The target is a bacterial type II toxin-antitoxin system HigB family toxin.

Target sequence: MILIGLANLTGFWAGHPRARKPLEAWKSLVEKNAFKHFAHSKQTFGAVDYVPPGTVFDVGGNKYRVVAVMDFHTQISVVKEVMTHDEYDSWSKRRKR

Starting binder sequence: QSKSAKERLKEKAEKLLENPFLDADIRRALRRLIKILDEVKDNEKRVKEAERIFRLILEVINQ

Folding the sequences together gives this model.
Amino acid sequence: MILIGLANLTGFWAGHPRARKPLEAWKSLVEKNAFKHFAHSKQTFGAVDYVPPGTVFDVGGNKYRVVAVMDFHTQISVVKEVMTHDEYDSWSKRRKR
Amino acid sequence: QSKSAKERLKEKAEKLLENPFLDADIRRALRRLIKILDEVKDNEKRVKEAERIFRLILEVINQ
């Protein structure tokens, strides 16, 4: 898939250097694959949840969260947010349904 | 003949590509979107999905 919003990855690991390697691995997996639907991506990533309007990935052994939007027809994915686990817990409590 | 939603969306994506300073990931996404729109025929669902992605691309550009 084509992955955009890469500044959200680079901006995050500039402040969290230990996140760089696991986030680069995540980025590579997204870019190397043509996932047909959400269930297909779940086979590759394992720790992924559909949280509309996006998808939440556990990265780096549950240390980090990537919030992305994956569009399987255009094969474009957008990085929306990158957070630590604790930041995501706070962020998800503030988000309304 | 009036312009379709597909044709209007393609024109918007092409206009953005006139900017030589777009990030490489954004340029690749816009070119992919145009290719998909060229391949889509009479499928309103596919055009709506493309419109959703175009709005997300704009959000990234405006960050």

All structures and binding outcomes below are computed predictions, not measurements.

## Trial 1

The starting binder, the first baseline, receives R46K and E59Y. R46 hydrogen-bonds to and rests against target H73, and E59 forms a salt bridge with target K80. Predicted affinity appears about the same, so neither substitution is kept. K46 and Y59 meet the same partners without polar bonds, and binder Q63 gains a hydrogen bond to target N8, which may compensate.

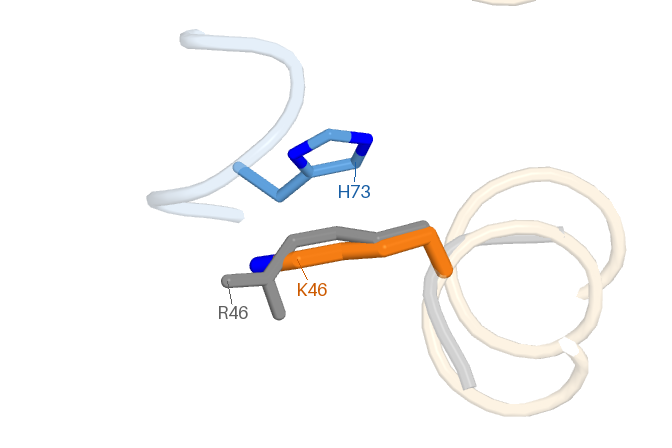
R46K near target H73, with the old side chain gray, the new one orange and the target blue. Throughout, dashed lines are the polar contacts of just the one model drawn; the discussion ignores those that don't recur across predictions.

## Trial 2

R32N and I36N alter binder helix 2. R32 lies against target I2 and I76 and hydrogen-bonds to the backbone of T74 and Q75; I36 contacts target T74. The variant shows no clear gain or loss in modelled binding and is set aside. N32 retains only target I2 and T74, a loss perhaps offset by N36 bonding to the target's H73 backbone.

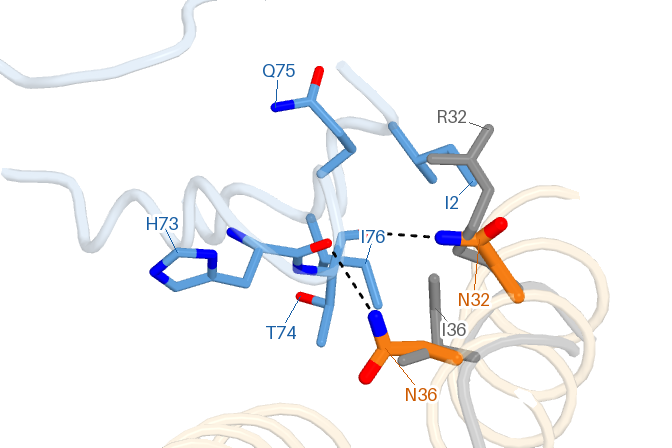
R32N and I36N with target I2 and H73 through I76.

## Trial 3

I26F and Q63L replace a helix 2 residue contacting target I4 and a terminal residue grazing target N8. Predicted affinity is roughly preserved, and the baseline stands. F26 still meets target I4, suggesting room for a ring, while L63 has no lasting contact.

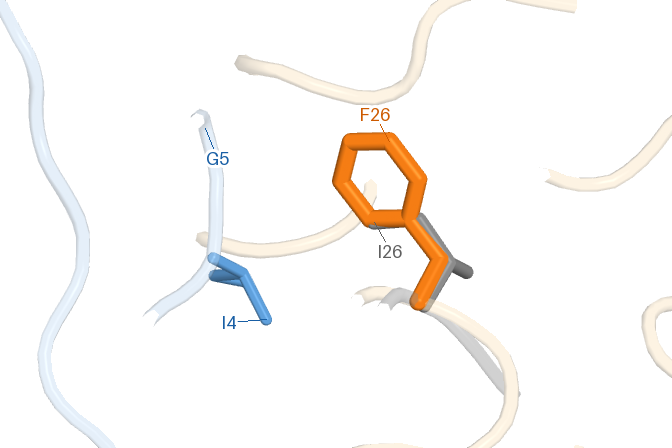
I26F beside target I4 and G5.

## Trial 4

R28E changes a helix 2 contact with target I2, and I53V a helix 3 contact with target D71 and I76. Modelling suggests that the binder retains similar affinity; neither substitution is adopted. Those contacts persist and V53 adds target T74, so valine seems an adequate replacement.

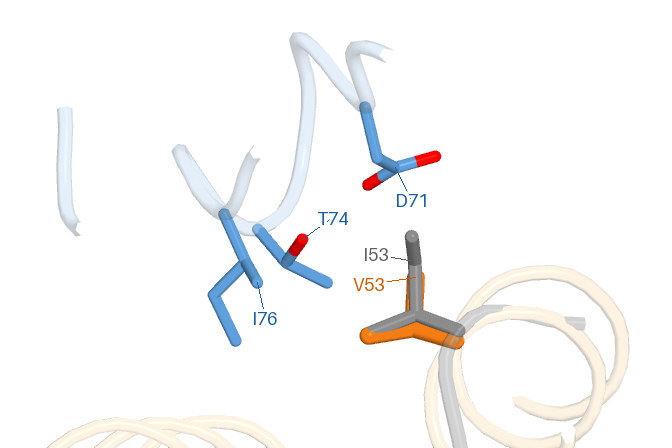
I53V with target D71, T74 and I76.

## Trial 5

I53L alone replaces the isoleucine against target D71 and I76. The predicted verdict is impaired binding, and I53 stays. L53 reaches the same target residues as valine did, so contacts do not explain the loss. The site may prefer the β-branched shape that isoleucine and valine share.

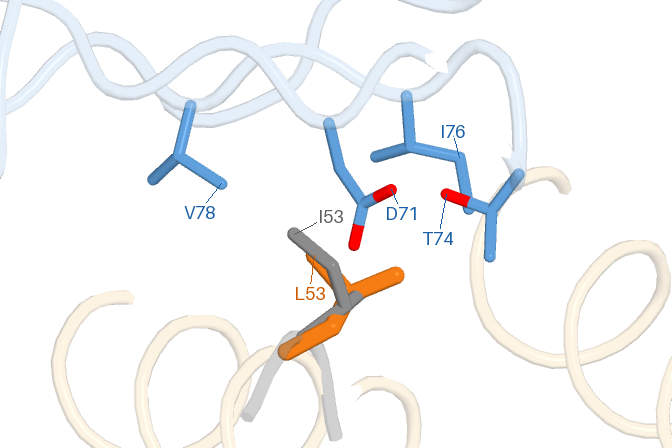
I53L with target D71, T74, I76 and V78.

## Trial 6

D25S is paired with R46L. D25, in helix 2, contacts target I4 and L6 and hydrogen-bonds to the G5 backbone; R46, in helix 3, bonds to target H73. The variant is predicted to bind better and becomes the baseline. S25 only brushes the target, while L46 lies against target H73. Removing charge beside nonpolar target residues may help, but neither substitution is tested alone.

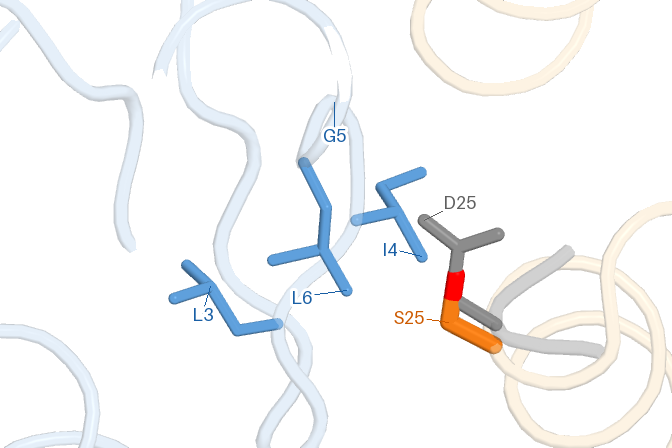
D25S beside target L3, I4, G5 and L6.

## Trial 7

R28S and A29Y replace helix 2 residues resting on target I2 and I76, respectively. Computed affinity is far lower than the baseline's, and both are discarded. No reliable bound structure emerges. Tyrosine plausibly crowds a space suited to alanine, although shortening R28 could contribute.

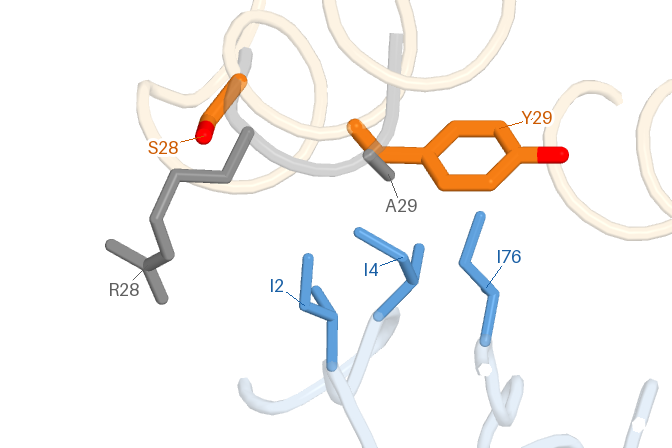
A29Y and R28S with target I2, I4 and I76.

## Trial 8

R52Y replaces a helix 3 arginine that, in this baseline, forms a salt bridge with target D71. The variant is kept, as it is predicted to bind better. Y52 skims target P53 and V69, and binder E49 now meets target D71. An uncharged ring may suit these nonpolar neighbours, but such light contacts hardly explain the gain.

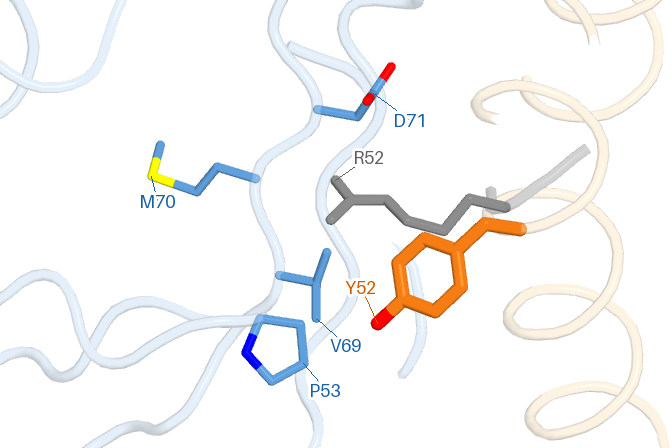
R52Y with target P53, V69, M70 and D71.

## Trial 9

L46S and L56M replace helix 3 leucines, the first against target H73 and the second against target V69 and V78. Predicted affinity slips, and both leucines stay. S46 makes no stable contact, and M56 keeps only target V78. Reduced packing at either site could be responsible.

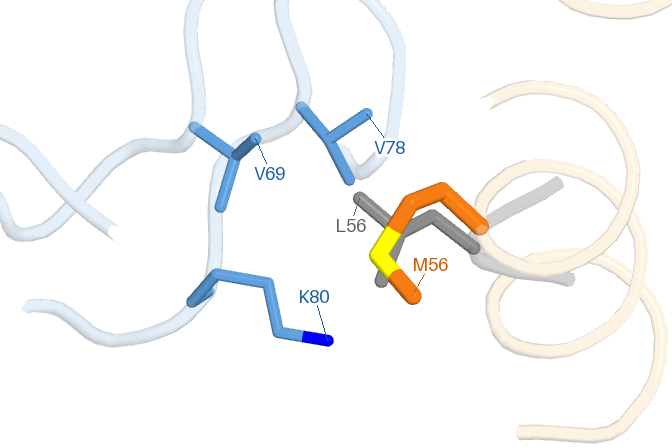
L56M with target V69, V78 and K80.

## Trial 10

E49T and V60L also fall in helix 3, where E49 sits against the likewise negative target D71 and V60 contacts target I4 and G5. Modelling suggests that the binder gains affinity, and both enter the baseline. T49 only grazes the target, while L60 extends its contacts to target V78. Relief of charge repulsion, fuller hydrophobic packing or both may account for the gain.

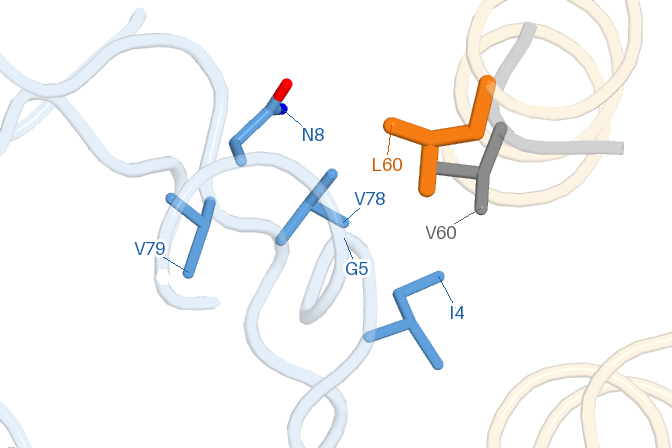
V60L with target I4, G5, N8, V78 and V79.

## Trial 11

K48A removes a helix 3 lysine with no persistent target contact. The predicted verdict is essentially no change, so K48 remains. A48 is equally uninvolved, which probably explains the result, although binder T49 now settles against target D71.

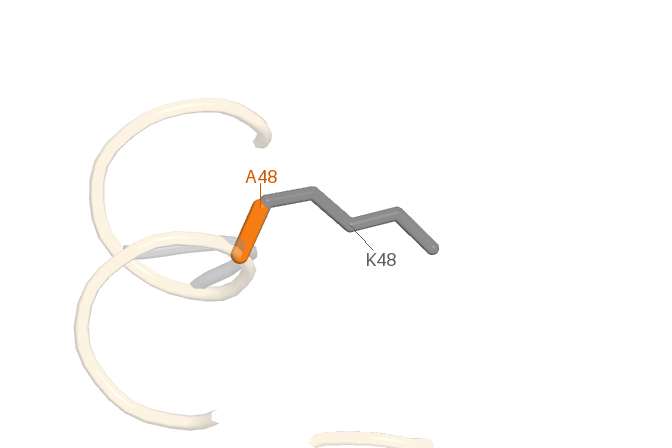
K48A, with no target residue near enough to show.

## Trial 12

E11A and K15E alter helix 1, where neither original residue steadily touches the target. Predicted affinity appears level with the baseline's, and neither is carried forward. The replacements also stay clear of the target, suggesting that these charges matter little.

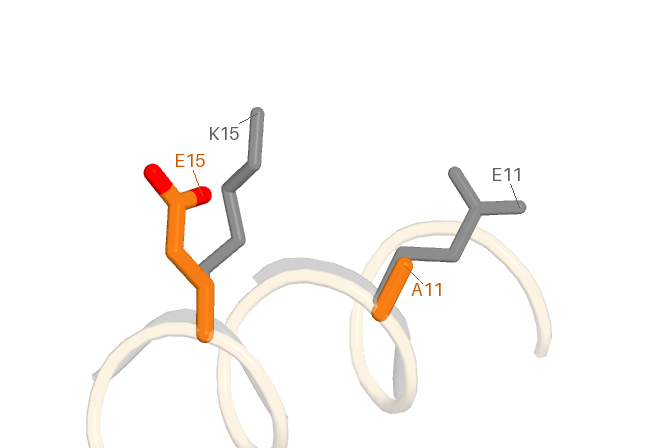
E11A and K15E, with no target residue close enough to draw.

## Trial 13

I53R is combined with Q63S. I53 lies against target D71 and I76, and Q63 hydrogen-bonds to target N8. The variant is dropped, with far worse predicted binding. It cannot be placed reliably on the target. Although target D71 offers an opposite charge, arginine probably fits poorly where even leucine is disfavored; Q63S may also contribute.

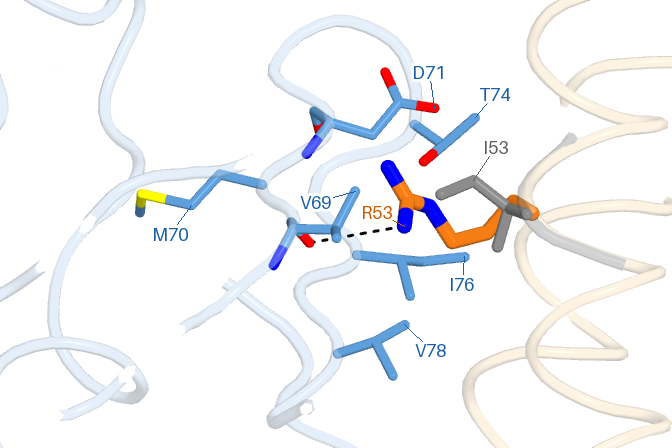
I53R with target V69, D71, T74, I76 and V78.

## Trial 14

Y52H and I57T change helix 3, where Y52 brushes target P53 and V69 and I57 contacts target I4. Expected affinity is about preserved, and the baseline is unchanged. H52 still skims target V69, and T57 holds the contact with target I4, perhaps because threonine is also β-branched.

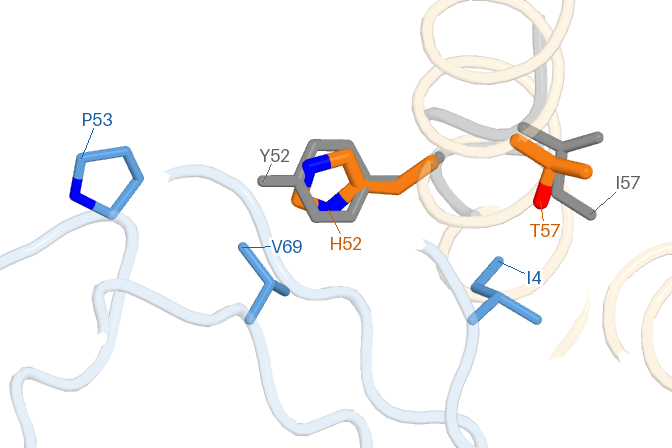
I57T and Y52H with target I4, P53 and V69.

## Trial 15

K3H changes a loop residue lacking stable target contact, and I53V the residue against target D71 and I76. Modelling suggests that affinity is largely retained; neither is adopted. H3 stays off the target and V53 keeps both partners, again consistent with a preference for β-branching.

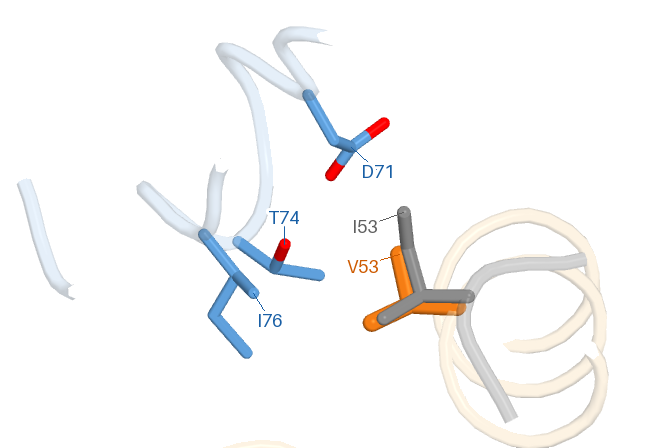
I53V beside target D71, T74 and I76.

## Trial 16

S25I and I36L alter helix 2. S25 lightly touches target I2, L3, I4 and L6, and I36 rests on target T74. The predicted verdict is weaker binding, and the baseline stands. I25 packs against target I2 and I4 and L36 keeps target T74, but binder A29 loses target I76. Added bulk at position 25 may shift the helix, though I36L cannot be excluded.

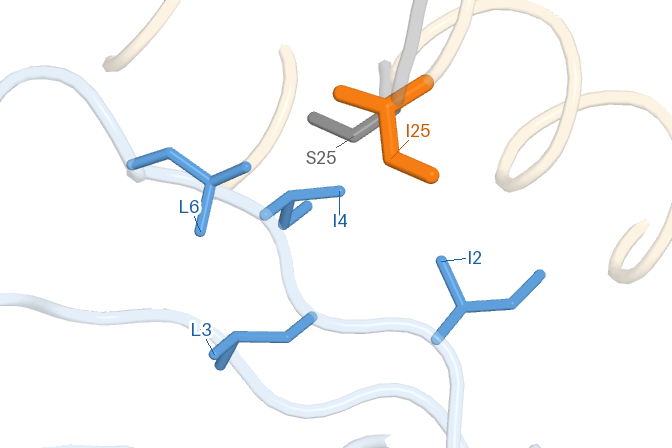
S25I with target I2, L3, I4 and L6.

## Final design

The best design carries D25S, R46L, E49T, R52Y and V60L, and is predicted to bind far better than the starting binder.

Final sequence: QSKSAKERLKEKAEKLLENPFLDASIRRALRRLIKILDEVKDNEKLVKTAEYIFRLILELINQ

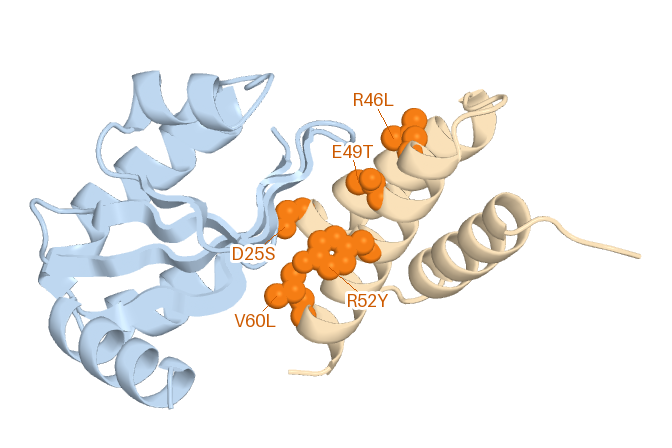
The final complex, with the target pale blue, the binder pale orange and substituted side chains as orange spheres.

The predictions favor a largely hydrophobic face on binder helices 2 and 3, covering target strand residues I2, I4, V69, I76 and V78. Binder I26, A29, I57 and L60 surround target I4; binder A29, R32, L33 and I53 meet target I76; and binder L56 spans target V69 and V78. Binder R32, E59 and Q63 add polar bonds to the target's Q75 backbone, K80 and N8, respectively, though each appears replaceable in paired substitutions.

On the binder, the predictions favor isoleucine or valine at 53 and tyrosine over arginine at 52. Less certainly, because the evidence comes from pairs, they favor small residues at 25 and 29, leucine at 46, 56 and 60, and an uncharged residue at 49. They disfavor leucine at 53, and probably also arginine there, bulk at 25 or 29, and negative charge beside target D71.